Minibinder swaps against a bacterial CheY-like chemotaxis protein

Target, a CheY-like chemotaxis protein: MKPIKILLVEDNEGDIVLTCDALEDCRIVNEVTVIRDGESAINFFKNLKDKDSRPDLVLLDINLPKKNGIEVLIFLKNNETYKQMPVIMLTTSSSEKDITLSYKNYANCYITKPIEVAEFMEAITKIEEFWFNIVTIPQR

Starting minibinder: MTEKEKKFKEKLKKYTDAYISYVKVLIKGENVIVEVRLSSSEKKEGGTEIYFFLTLEEFKKIVN

Predicted complex (target, then binder):
Amino acid sequence: MKPIKILLVEDNEGDIVLTCDALEDCRIVNEVTVIRDGESAINFFKNLKDKDSRPDLVLLDINLPKKNGIEVLIFLKNNETYKQMPVIMLTTSSSEKDITLSYKNYANCYITKPIEVAEFMEAITKIEEFWFNIVTIPQR
Amino acid sequence: MTEKEKKFKEKLKKYTDAYISYVKVLIKGENVIVEVRLSSSEKKEGGTEIYFFLTLEEFKKIVN
């Protein structure tokens, strides 16, 4: 069974550990690549040669060094090759501005990170499962 | 809650044991925003807010 390729763009080590632990516990077999700043994320996509190396899903924090997550989102959604790729914003920001910018720039989902570890783990595992079973994978 | 919001909630319940405290649907032409709050308890305090940014076609597949 081919694992789902997930790109996690996040610079906070605590959030990286929590997110990776949650994804490891998911029923859907997945493979996680971590990138820790927006410029490196953009360069990752610019340098992709192999279709099999393309992520199936991007989890993207807004608060990133070098280039922020909205800049990464704009890059992805303005690229003919990558604009169909699901991008889920996963961020501490609950500001209406960031939600609106994500919506206007064609993010697929926006998740506010919860304060408690258990809720964070539940959100990650269930949103990934819901997304792939309901939104991106055809219903039977 | 509207009928469409109830249907979306019921579909989401298949994939989570978390308490879904509300579902709000806003339809703007061919675009739909669904706001959902998940929490670990029936209390409304705490939890996470999730915004699904869907096309109308995607939304209809979920609720129909």

The site spanned a target strand (C109 to T112) and nearby helices. The binder's third strand (T48 to F53) paired with that strand through backbone hydrogen bonds, while its first helix lay against target K126, F130 and I134. Below, residues numbered up to 64 are the binder's, and all higher ones are the target's. None of these binders was made or tested; structures and binding effects alike were predicted.

1. Given F52->N and E58->Q, binding was expected to diminish, so the starting design stayed. F52, on the third strand, had rested against target C109 and F130, while E58 only grazed V135. The variant could not be placed reliably, plausibly because a small polar amide cannot replace a ring in a hydrophobic patch.

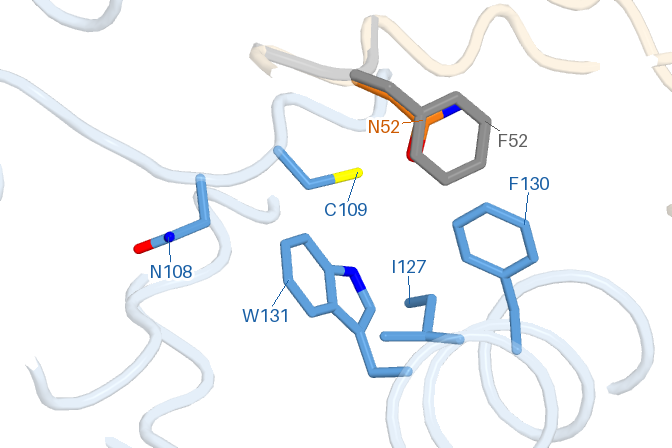
F52->N near target C109, I127 and F130, with the old side chain gray, the new one orange and target residues blue. Here and below, any dashes link polar atoms that lie close in one sampled model; only those that persist from model to model count as bonds in the text.

2. Bearing A18->M and S40->N, the binder was predicted to bind much more strongly, and became the best design so far. Both positions lay in loops. M18 kept alanine's contact with target E122 and also reached E119. Where S40 had only brushed E119, N40 packed against it and formed a backbone hydrogen bond. The longer side chains probably covered this acidic helix better, though neither swap was tried alone.

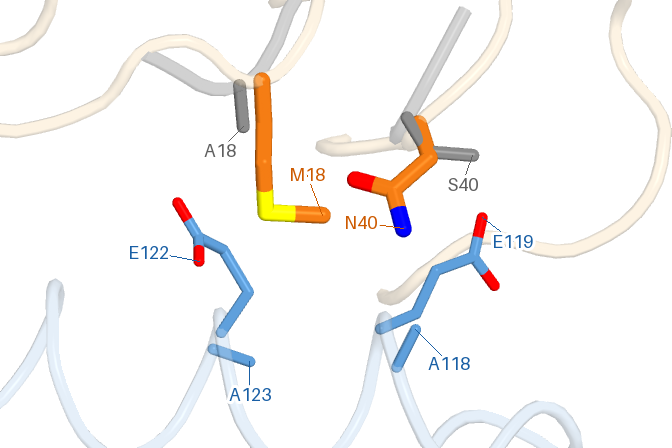
A18->M and S40->N beside target E119 and E122.

3. With L38->M and F53->M, predicted affinity fell far below the best design so far. L38, on the second strand, had touched target I127. F53 had nestled among S102, Y103 and A107 to Y110, pairing its backbone with N108. No dependable binding mode remained, perhaps because flexible methionine could not fill the space of a flat ring.

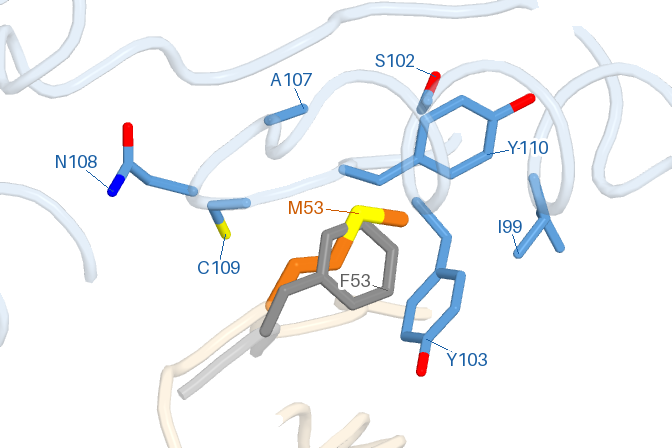
F53->M among target S102, Y103, N108 and Y110.

4. Against the target, the variant with F8->M and S39->D was modelled as far worse than the best design so far. F8, in the first helix, had leaned on target F130; M8 merely skimmed I134. D39 lost the second-strand serine's faint contact with E119, and N40 traded its backbone bond to E119 for another hydrogen bond. Lost aromatic packing or repulsion between acids may have outweighed new contacts from T16 and L38 to F130.

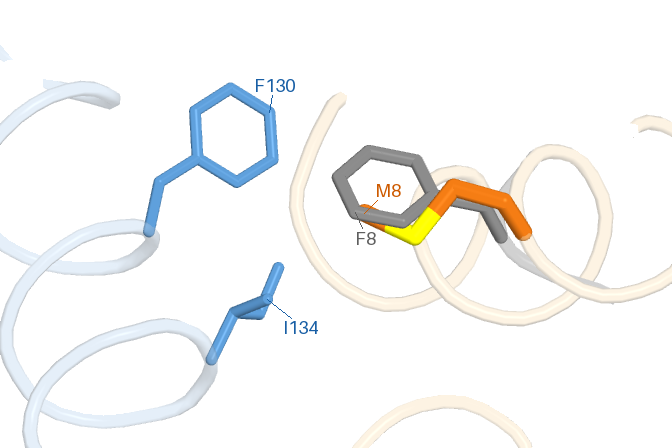
F8->M near target F130 and I134.

5. The variant with N40->I and F53->Y was expected to bind far less tightly than the best design so far. Its position on the target was uncertain. Isoleucine put a branched hydrophobic group where N40 had met acidic E119, and tyrosine's hydroxyl may have crowded the pocket around F53.

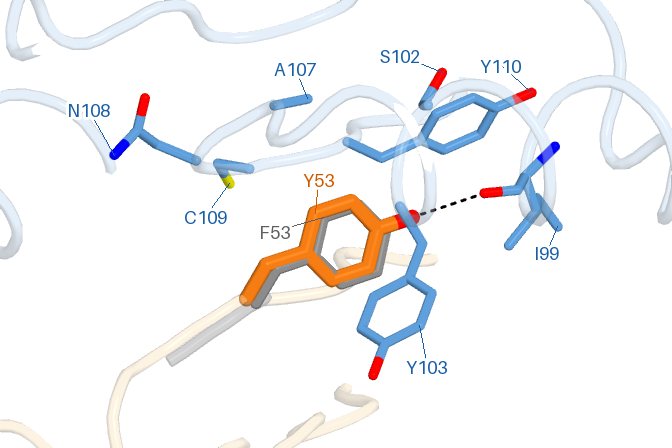
F53->Y among target S102, Y103, N108 and Y110.

6. Once the binder acquired L12->M, I33->M, S39->Q and I50->M, the computed complex was much less stable. M12 still met target F130, and Q39 still grazed E119. However, M33 on the second strand lost Y103, and M50 on the third kept I111 but lost I127. Branched isoleucine suits strands and may have held these contacts more firmly.

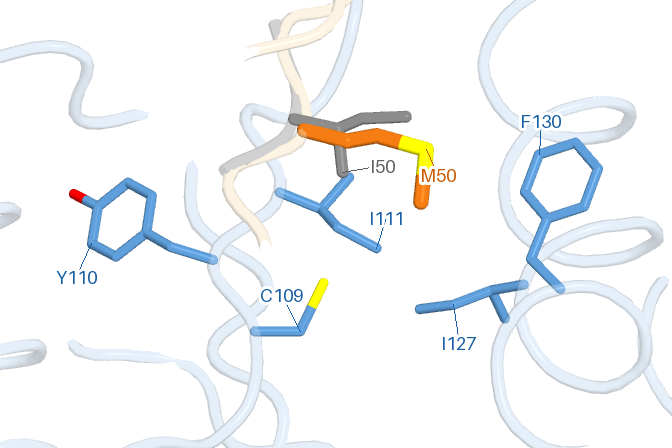
I50->M near target I111 and I127.

7. Given L12->I, Y51->M, F53->H and I62->L, binding was expected to weaken greatly. Y51 had paired with target Y110 and packed against it and I99, while helix residues L12 and I62 had met F130 and I134, respectively. No credible complex emerged. Removing one ring from the pairing strand and making another smaller and more polar was a likely cause.

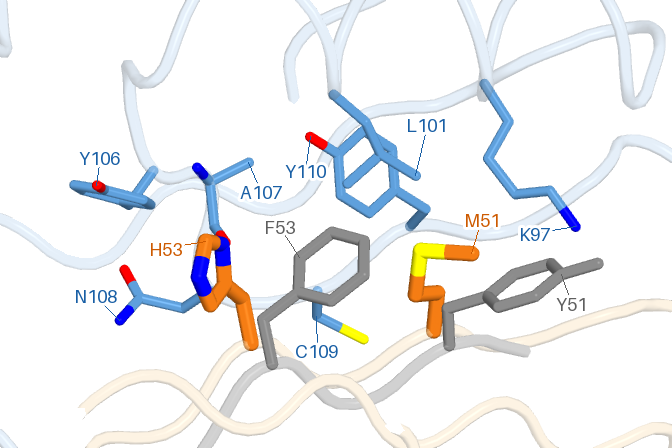
F53->H and Y51->M near target N108, C109 and Y110.

8. Bearing Y15->F, L38->F, S39->T and E49->P, the binder was predicted to bind far less strongly. Y15, in the first helix, had lain against target E129, F130 and N133, and the backbone of E49 had bonded to T112. The variant found no settled position. Proline lacks a backbone amide hydrogen and could have broken the strand pairing, though the other swaps may have contributed.

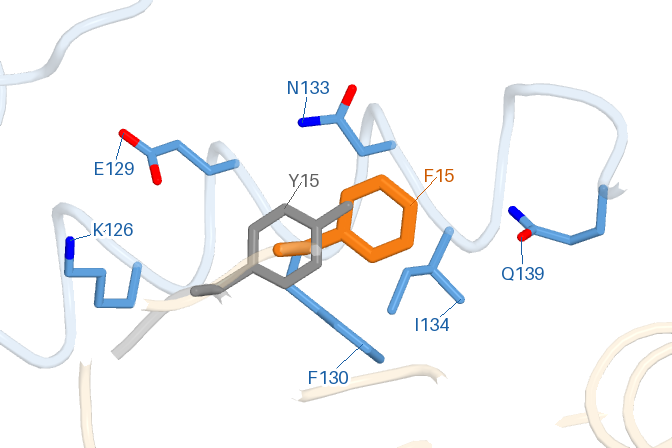
Y15->F near target E129, F130 and N133.

9. With G46->N and Y51->M, predicted affinity dropped sharply from the best design so far. Loop residue G46 had scarcely reached target E119, whereas Y51 had covered I99 and Y110. The modelled complex was unreliable, leaving the loss of the ring or of glycine's flexibility as possible reasons.

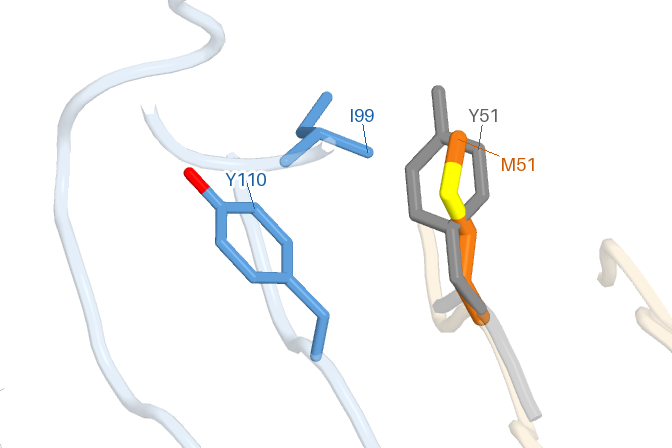
Y51->M beside target I99 and Y110.

10. The variant with L12->N, D17->N, S39->N and N40->V performed far worse in prediction than the best design so far, and could not be placed with confidence. D17 and S39 had made only marginal contacts. The likelier costs were a polar group where L12 had met target F130 and a hydrophobic one where N40 had met E119.

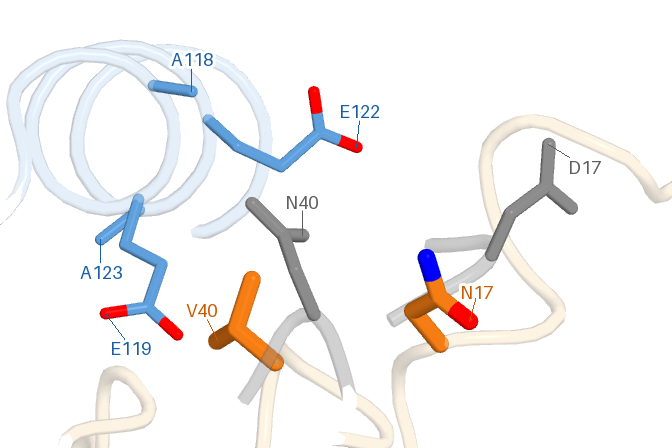
N40->V and D17->N near target E119 and E122, with the variant laid onto the earlier design's pose.

11. The variant with L38->M and S41->K was expected to bind more tightly than the best design so far, and replaced it. M38 touched target I127 as leucine had, and loop position 41 had no lasting contact before or after, so the contacts did not explain the gain. The result suggested that F53->M had been the main liability in step 3.

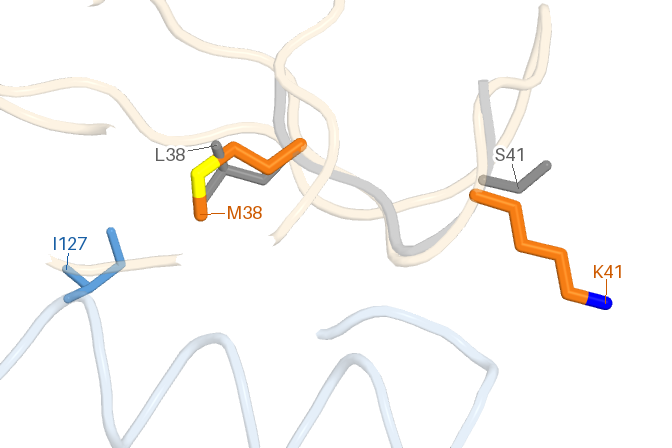
L38->M and S41->K, shown with target I127.

12. Once the binder acquired D17->N, K28->N, M38->L and T48->I, the modelled complex was far less stable. Contacts at the first three positions were unchanged. I48 kept target P114 and added E119 and A123, but lost threonine's hydrogen bond to the T112 backbone, while N40 lost its hold on E119. The added packing apparently could not repay those polar contacts.

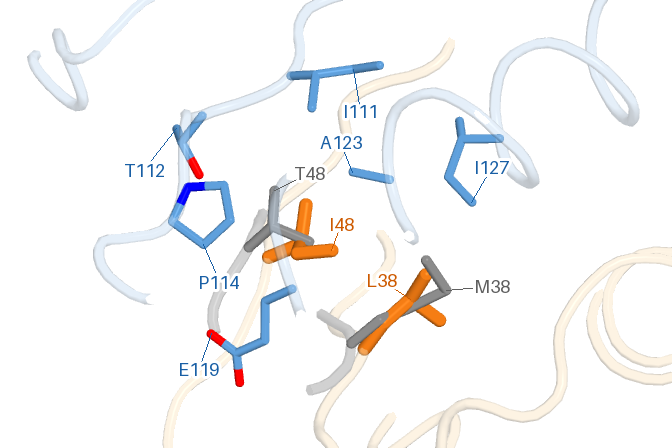
T48->I and M38->L near target T112, P114, E119 and I127.

13. Given M18->N and L54->M, much weaker binding was expected, and no clear arrangement emerged. M18 had spanned target E119 and E122, while L54, on the third strand, had hardly met W131. Asparagine may have been too short to lie along the two glutamates.

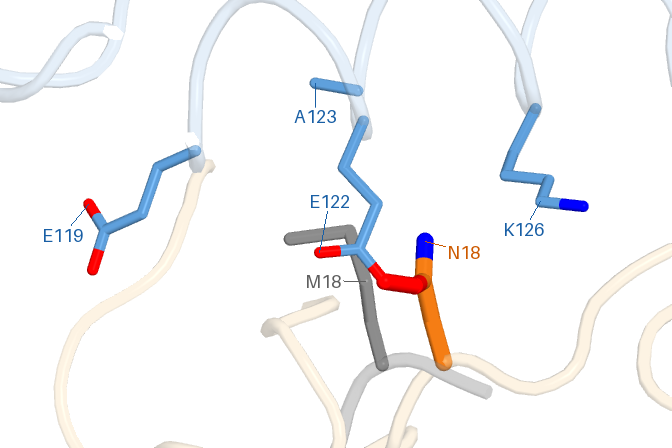
M18->N beside target E119 and E122.

14. Bearing D17->G, G47->H, L54->F and V63->I, the binder was predicted to bind more strongly, and became the best design so far. F54 settled against target V135, H47 skimmed P114 and E119 as glycine had, and G17 and I63 made no steady contact. M18 shifted from E119 to K126, M38 added A123, and N40 bonded to E122, although T48's bond to the T112 backbone and a salt bridge from K43 to E116 disappeared. The larger ring, the rearranged loop contacts or both may have helped.

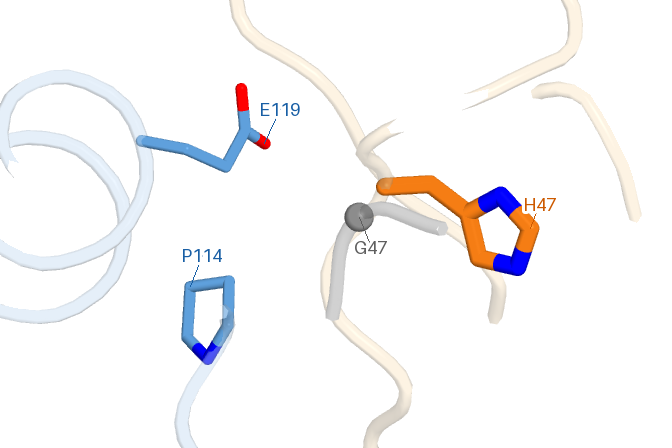
G47->H near target P114 and E119.

15. With L12->W and T16->Q, predicted affinity was far below the best design so far. These first-helix residues had rested on target F130 and K126, respectively. The variant had no trustworthy placement, possibly because bulkier side chains pushed the helix away.

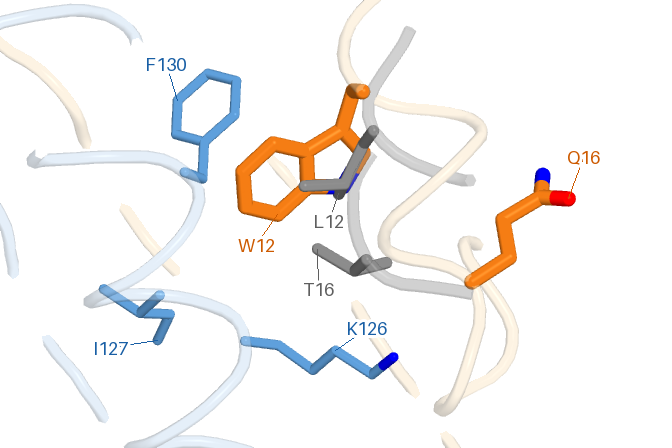
L12->W and T16->Q near target K126 and F130.

16. Against the target, the variant with G46->S and F53->L was modelled as far worse than the best design so far, with its binding mode unresolved. G46 had been peripheral. Leucine kept position 53 hydrophobic, suggesting that the pocket by target Y103 and Y110 also needed phenylalanine's size and shape.

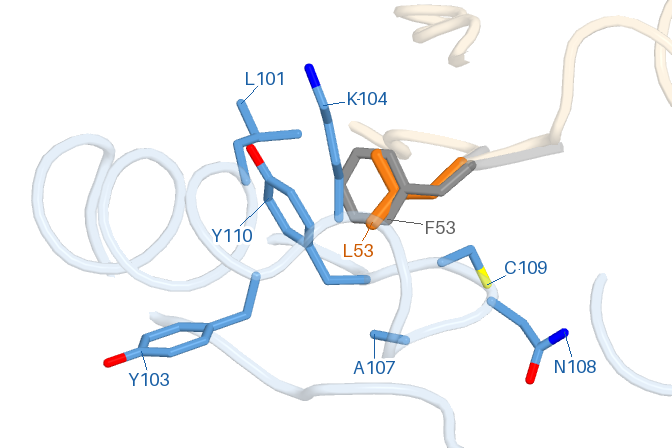
F53->L near target Y103, N108 and Y110.

17. The variant with F53->Y and F54->M was expected to bind much less tightly than the best design so far, and gave no convincing complex. As in step 5, a hydroxyl may have fitted the pocket poorly; the ring against target V135 was also gone.

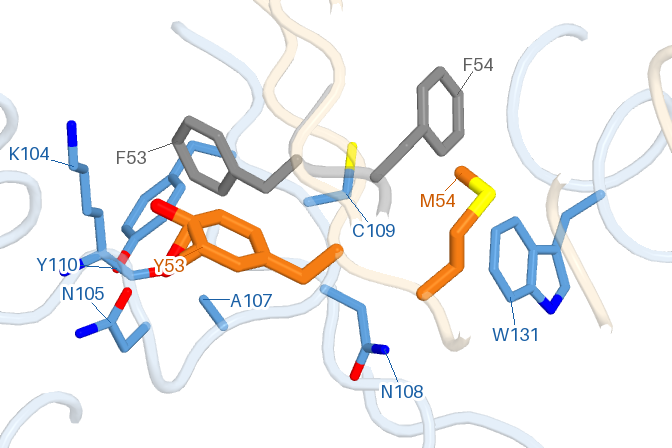
F53->Y and F54->M near target N108, Y110 and W131.

The best design overall came from step 14: MTEKEKKFKEKLKKYTGMYISYVKVLIKGENVIVEVRMSNKEKKEGHTEIYFFFTLEEFKKIIN

It carried D17->G, A18->M, L38->M, S40->N, S41->K, G47->H, L54->F and V63->I. Its interface was modelled with confidence, and its predicted binding was far better than the starting design's.

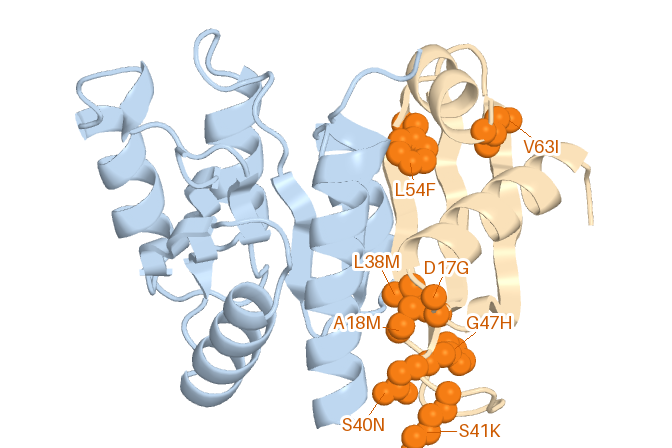
The final complex, with the target pale blue, the binder pale orange and side chains changed from the start as orange spheres.

The predictions favored a binder strand paired with target N108 to T112, carrying threonine at 48, isoleucine at 50 and aromatic rings at 51 to 54. Phenylalanine at 53 had the most support, since every variant that replaced it fared far worse. Around the strand, they favored hydrophobic F8 and L12 against target F130, I33 against Y103 and M38 against I127, with long M18 and polar N40 along the helix bearing E119 and E122. They disfavored proline in the pairing strand, loss of its rings, polar or bulky residues at 12, and branched hydrophobic residues at 40. Because swaps always came in groups, each single-position preference remained an inference.